The starting design was a helical minibinder of 94 residues, set against the archaeal large ribosomal subunit protein eL33.

Target sequence: MKARITNFRGSRRIKTGNQMILEIEGIDSKEKAEKIIGKTVSWTAPGKKKTTIKGKVSAVHGNSGAVRAVFEKGLPGQAIGQEVKIE

Starting design: ESEERRRLRKLVEERMKMLVEEYRKGNFNIFYSVLDENQNFFHRVAKKVEGSSGEFYRLFDRLERALDRDESDEEVLREMERIENYLLKILEKL

Predicted starting complex, target first:
């Protein structure tokens, strides 16, 4: 399924930049988002060298179906607004 | 029933104590992971006891917003206390 990175989690408190807020296509409620917890998420960097950073969906965020994800490595600021895969 | 309530009360207190400890240490990667684990576990308790998790999630959303807005440590700790008090209160129904 497809999702989009909307922001870094924790504002300035998480210096590694590896926790993100995701909006998931077709998921518009907490109940639907709960079923996504634990799934693998993948972000692929744009450009010639297609580096992929993986993570996991960790919890529901907010009331409208957003989720929190913890990635294995920090993501660059340019990742905001980019698409990720959830599988 | 009384034994399960007593066990869950102890678990709430222990998990919330750990959350406060990680917050005070400034280990925010750990803090946010512990917060998510607590949210994932206790929303199911709230749903079982009250038939819904709406109020539970509302309280956790308040804490997340306080953190995002860089509110004072006192205000953040107060929001954690509100969550703990809510959890202990709903367990009285168990």
């Amino acid at each position: 399924m497809k999702a989009r990175i909307t922001n870094f989690r924790g504002s300035r408190r998480i210096k590694t930049g590896n926790q993100m807020i995701l909006e998931i296509e077709g998921i518009d409620s907490k109940e639907k988002a709960e079923k996504i917890i634990g799934k693998t998420v993948s972000w692929t960097a744009p450009g010639k060298k297609k580096t992929t950073i993986k993570g996991k969906v960790s919890a529901v965020h907010g009331n409208s179906g957003a989720v929190r994800a913890v990635f294995e490595k920090g993501l660059p600021g340019q990742a905001i607004g980019q698409e990720v895969k959830i599988e | 029933e009384s034994e399960e309530r007593r066990r869950l009360r102890k678990l709430v207190e222990e998990r919330m104590k750990m959350l406060v400890e990680e917050y005070r240490k400034g280990n925010f990667n750990i803090f946010y992971s512990v917060l998510d684990e607590n949210q994932n576990f206790f929303h199911r308790v709230a749903k079982k006891v009250e038939g819904s998790s709406g109020e539970f999630y509302r309280l956790f959303d308040r804490l997340e917003r306080a953190l995002d807005r860089d509110e004072s440590d006192e205000e953040v700790l107060r929001e954690m206390e509100r969550i703990e008090n809510y959890l202990l209160k709903i367990l009285e129904k168990l």

The binder lay with its second and third helices against the target. At the centre, its D36 and E64 each formed salt bridges with target R9 and R68, while its Q39 and N40 hydrogen-bonded to the backbone of a target strand. To one side, binder F28, Y32, L67 and D70 met the arginine-rich target loop running from R9 to I14. To the other, binder H43 and Y57 reached the target helix bearing K30 and E34. All structures and effects on binding described here were computed, not measured.

In trial 1, the S33I variant was predicted to engage the target more strongly than the starting design. On helix 2, serine had only grazed target Q19, whereas isoleucine grazed both Q19 and V70, perhaps giving that valine a more suitable nonpolar neighbour. This variant became the working design.

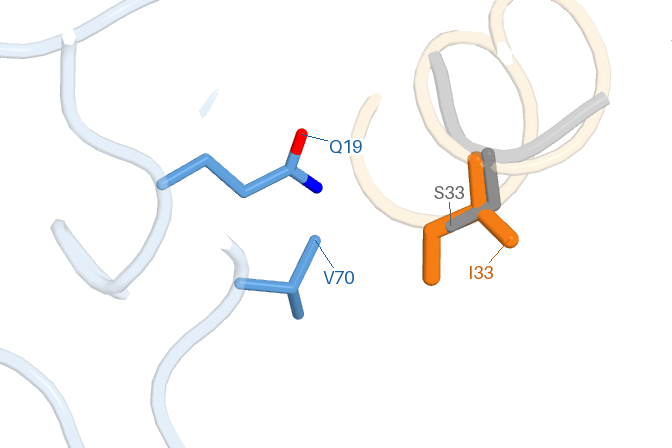
S33I beside target Q19 and V70, with the old side chain gray, the new one orange and target residues blue. The close-ups each come from a single predicted structure, whose polar contacts are dashed; the description keeps to bonds found in a majority of the models.

With F28M, I33N and S52A in trial 2, predicted affinity fell, and the swaps were dropped. Methionine rested on target R13 as phenylalanine had, and loop position 52 stayed off the interface. N33 hydrogen-bonded to target Q19 but no longer reached V70, and binder N29 lost its backbone hydrogen bond with Q19. The new bond may merely have displaced an old one.

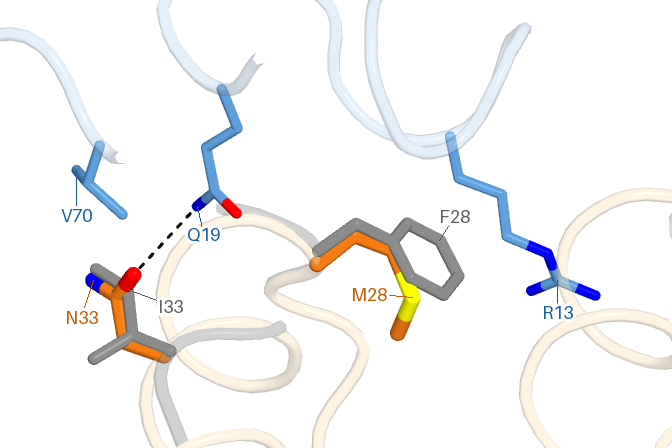
F28M and I33N near target R13, Q19 and V70.

With F28W, Y32R and L35M installed on helix 2, trial 3 was modelled as a far inferior binder and discarded. It could not be placed reliably on the target. Y32R replaced a ring lying against target R9, G10, R13 and I14 with a positive charge, so repulsion is plausible, although the other swaps may have contributed.

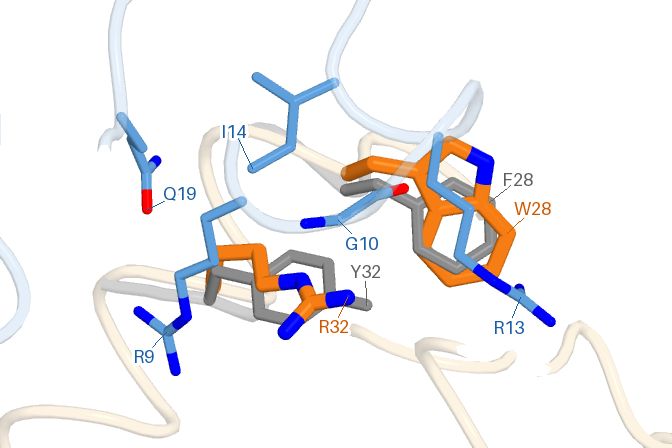
Y32R and F28W laid onto the earlier pose, near target R9, G10, R13 and I14.

In trial 4, D61Y left a much weaker predicted binder and was rejected. This helix 3 position traded a salt bridge with target K30 for packing and a backbone hydrogen bond at target G62. Binder Y57 also lost its hydrogen bond to target E34, and binder E64 its packing on H61. The ring seemingly cost a useful charge and unsettled its neighbours.

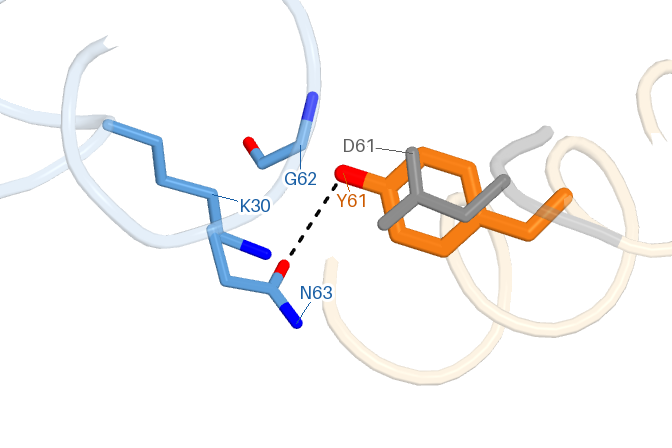
D61Y with target K30, G62 and N63.

The R15K, F28M and A46E variant of trial 5 was computed to bind far less strongly than the working design and was set aside. Neither position 15 nor 46 held a steady target contact, and M28 still lay on target R13. Binder H43 and E64 lost some packing while other contacts appeared, which does not readily explain so large a drop.

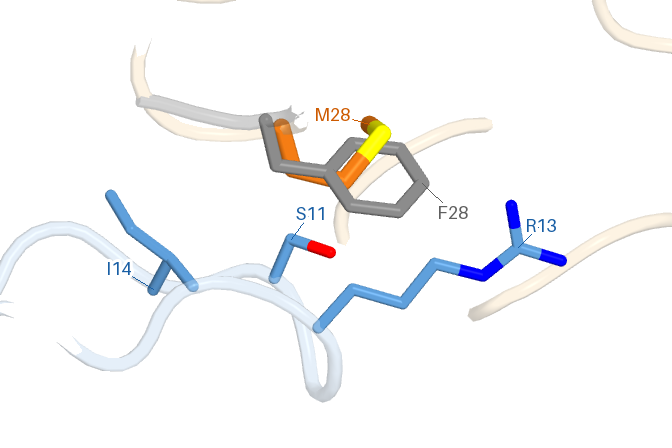
F28M beside target S11, R13 and I14.

With K10R, F28M and G54D in trial 6, expected affinity rose, and all three entered the working design. Where glycine had made no contact, D54 on helix 3 formed a salt bridge with target K30, albeit near the like-charged E31. Binder R10 stayed off the interface and M28 kept to target R13, while binder H43 let go of E34. The new bridge is a plausible cause, though it was not tested alone.

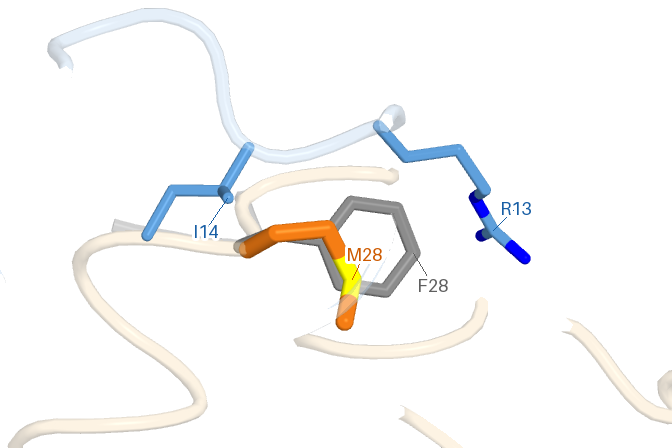
F28M beside target R13 and I14.

Carrying N29G, D36F and D61L, the binder of trial 7 proved far inferior in the prediction and was abandoned. No dependable pose emerged. Binder N29 had hydrogen-bonded to target Q19, and D61 had by now only brushed G62. Binder D36 had paired with target R9 and R68 and hydrogen-bonded to S58, interactions that a phenyl ring cannot reproduce.

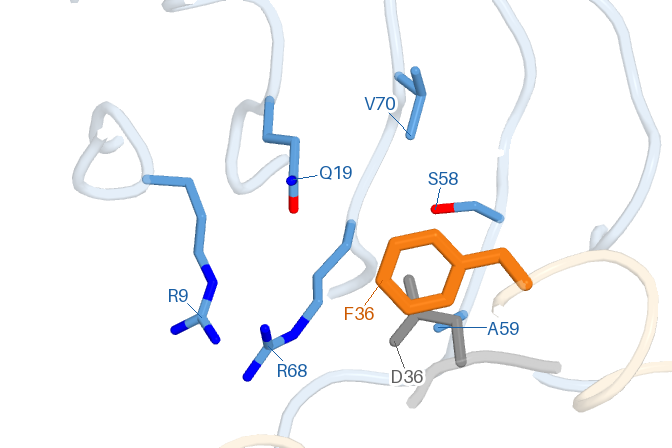
D36F among target R9, S58, A59 and R68.

In trial 8, F60M made a stronger predicted binder and was kept. Neither side chain at this helix 3 position made steady contact with the target. Elsewhere, binder N29 gained packing on target T16, and binder D70 lost a salt bridge to R12. Flexible methionine may have let the helices settle differently, but the contacts offer no clear explanation.

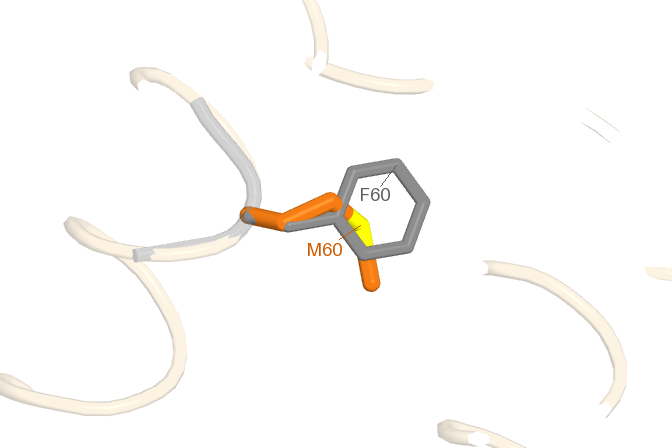
F60M, with no target residue close enough to draw.

The F41Y, E79R and E84K variant of trial 9 was predicted to hold the target more tightly and became the working design. Position 41 on helix 2 and positions 79 and 84 on helix 4 had no steady target contacts before or after, and the interface only shed contacts, including binder Y23's hydrogen bond to target R13. Any benefit was presumably indirect, perhaps through the binder's own fold.

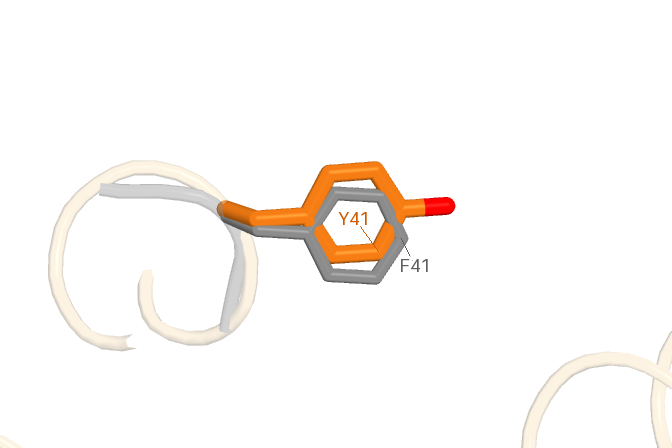
F41Y, with no target residue close enough to draw.

With Y23L, Q39F and D70P in trial 10, modelled affinity fell sharply, so the working design stood. Position 23 still skimmed target R13, but F39 lost glutamine's hydrogen bonds to target R68 and the V60 backbone. In the binder's loop, proline merely rested on target R12, where aspartate had bridged to R12 and R13. These polar losses probably outweighed the gains, which included a bridge from binder D73 to R13.

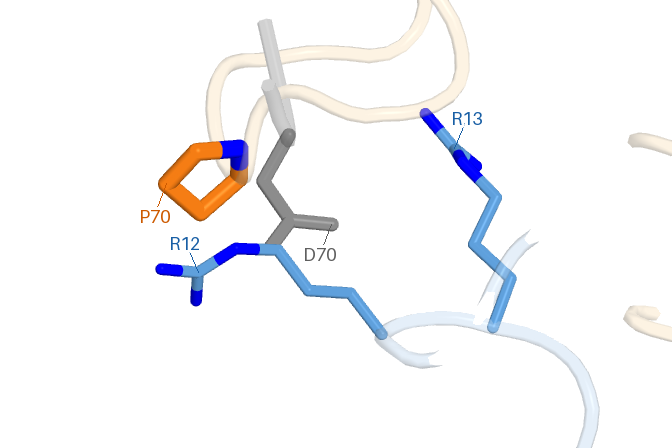
D70P next to target R12 and R13.

With R10K, Y41F and D54G restoring three starting residues, trial 11 gave an inferior predicted binder and was not kept. Of the three, only D54 had contacted the target, and its salt bridge to K30 vanished. This agreed with trial 6 in suggesting that an acid helps here, again without isolating it.

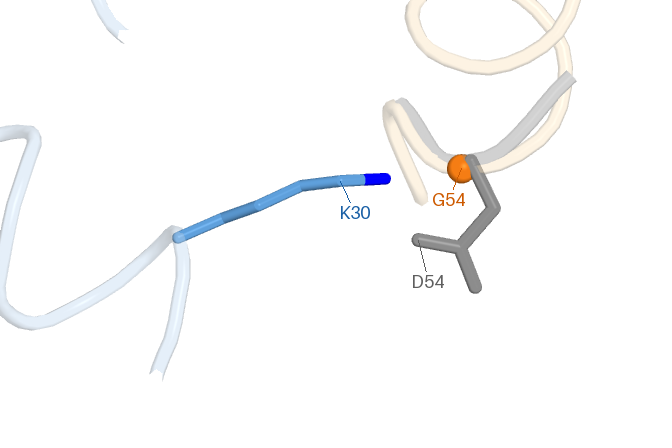
D54G near target K30.

In trial 12, D36W, N40F and E64D left a far weaker binder by computation and were discarded. The variant found no convincing position. Aromatic rings had replaced the binder's acid facing target R9 and R68 and its amide bonded to the S58 backbone, while its other central acid was shortened. Together, the swaps probably dismantled the polar centre.

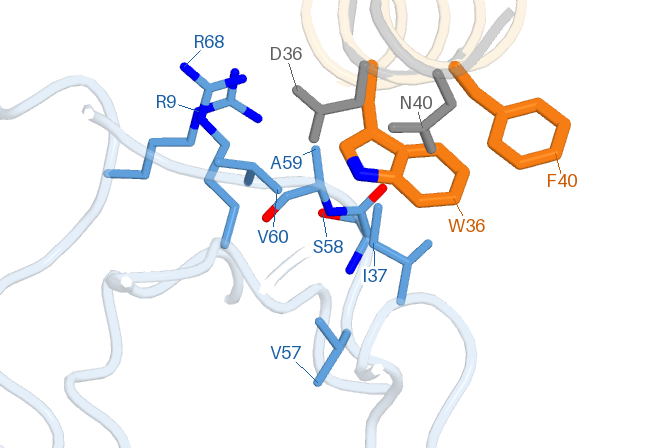
D36W and N40F laid onto the earlier pose, near target R9, I37, S58 and R68.

The H43R variant of trial 13 was predicted to engage the target about as strongly as the working design, which was retained. On helix 2, arginine kept histidine's packing against target E34 and added a salt bridge to it. The cost of ordering a long side chain and stripping water from both charges may have cancelled the gain.

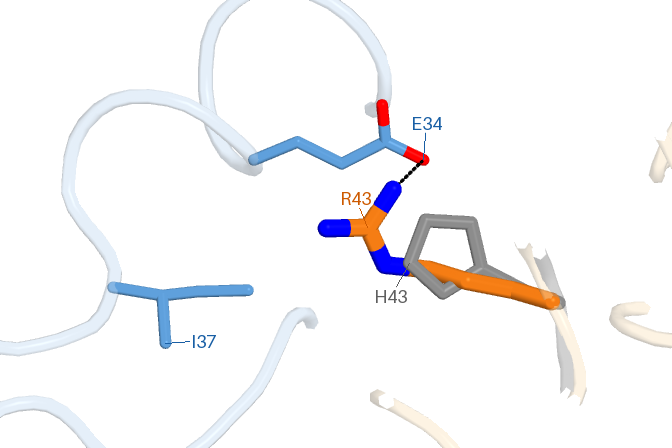
H43R with target E34 and I37.

With N40D in trial 14, computed affinity dropped steeply, and the swap was rejected. Asparagine had packed against target I37 and hydrogen-bonded to the S58 backbone, whereas aspartate scarcely reached I37. Binder N29 also lost its backbone bond with target Q19. Although similar in size, aspartate lacks the amide's hydrogen-bond donor, which the target backbone probably needed.

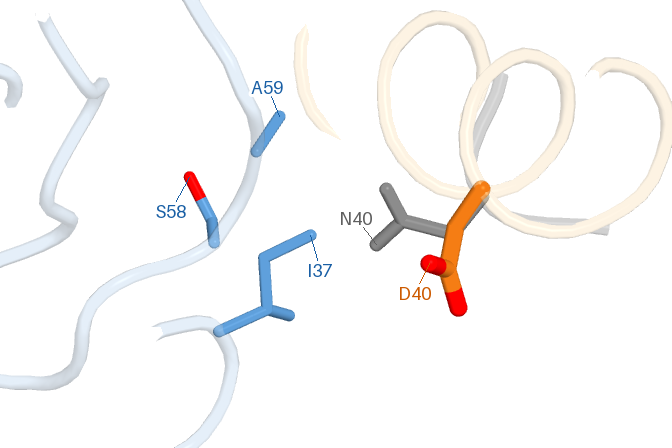
N40D beside target I37, S58 and A59.

Bearing M28D, D36L and E64Y, the binder of trial 15 was expected to be far inferior and went no further. Its placement was uncertain. Both acids that had paired with target R9 and R68 were gone, as was the methionine lying on R13. A new acid at binder position 28 apparently could not compensate.

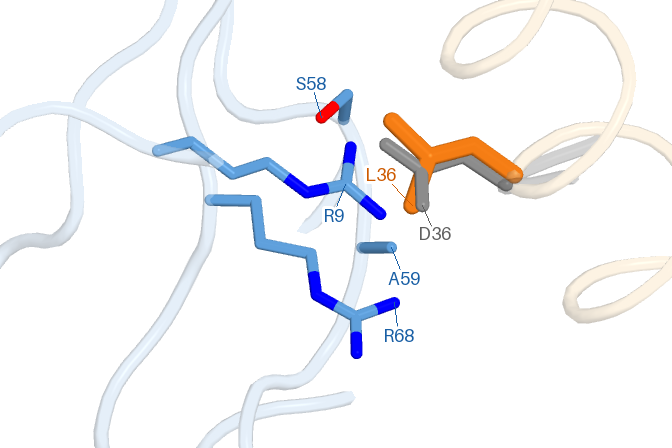
D36L laid onto the earlier pose, near target R9, S58, A59 and R68.

In trial 16, Y57T left a weaker predicted binder and was dropped. From helix 3, tyrosine had lain along target K30 and hydrogen-bonded to E34. Threonine only hydrogen-bonded to K30, suggesting that the ring's surface and reach mattered.

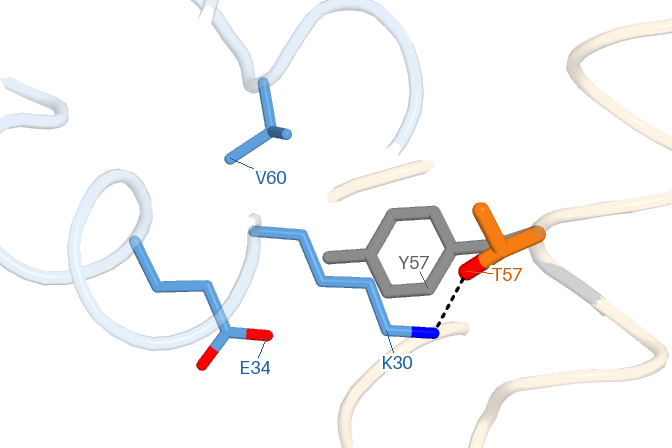
Y57T with target K30, E34 and V60.

The Y23A, L67I and D68S variant of trial 17 bound far less strongly in the prediction, leaving the working design unchanged. No trustworthy pose was found. Binder Y23 and D68 had only brushed the target loop, but L67 had packed against R13 and shared a backbone hydrogen bond with it. Isoleucine branches closer to the backbone and may have spoiled that fit, though the swaps cannot be separated.

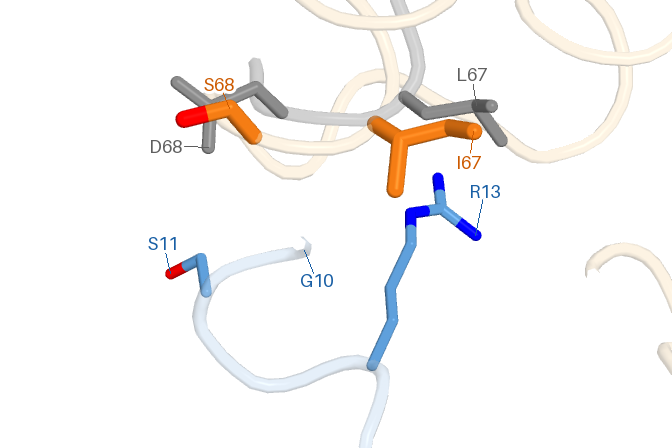
L67I and D68S laid onto the earlier pose, near target G10, S11 and R13.

The best design overall came from trial 9 and carried K10R, F28M, S33I, F41Y, G54D, F60M, E79R and E84K. It was predicted to bind far better than the start, through a confidently modelled interface.

Final design: ESEERRRLRRLVEERMKMLVEEYRKGNMNIFYIVLDENQNYFHRVAKKVEGSSDEFYRLMDRLERALDRDESDEEVLRRMERIKNYLLKILEKL

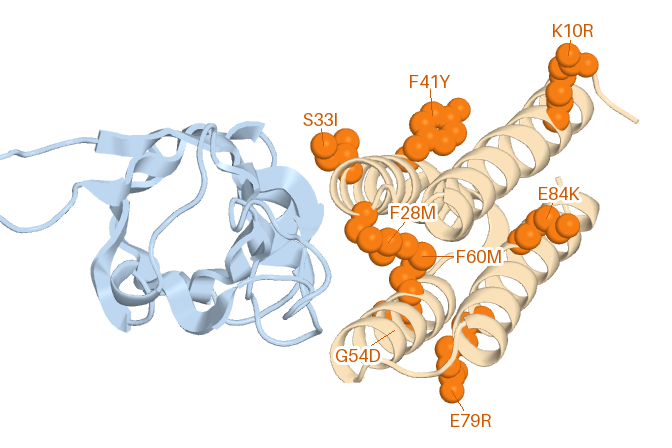
The final complex, with the target pale blue, the binder pale orange and side chains that differ from the start as orange spheres.

For this target, the predictions favor a polar centre: acids at binder positions 36 and 64 for target R9 and R68, and amides at 39 and 40 for the strand backbone, with N40 the most directly supported. Along the target's arginine-rich loop, they favor packing from binder Y32 and L67 and an acid at 70, and they accept methionine at 28. Near target K30, they favor tyrosine at 57 and aspartate at 61 and probably 54. Isoleucine at 33 and methionine at 60 each helped despite little or no direct contact.

The predictions argue against replacing the central polar residues with bulky hydrophobic ones, putting an acid at 40, shrinking Y57 and, less certainly, placing arginine at 32. They also suggest judging a new hydrogen bond or salt bridge by what it displaces, since adding one did not reliably help.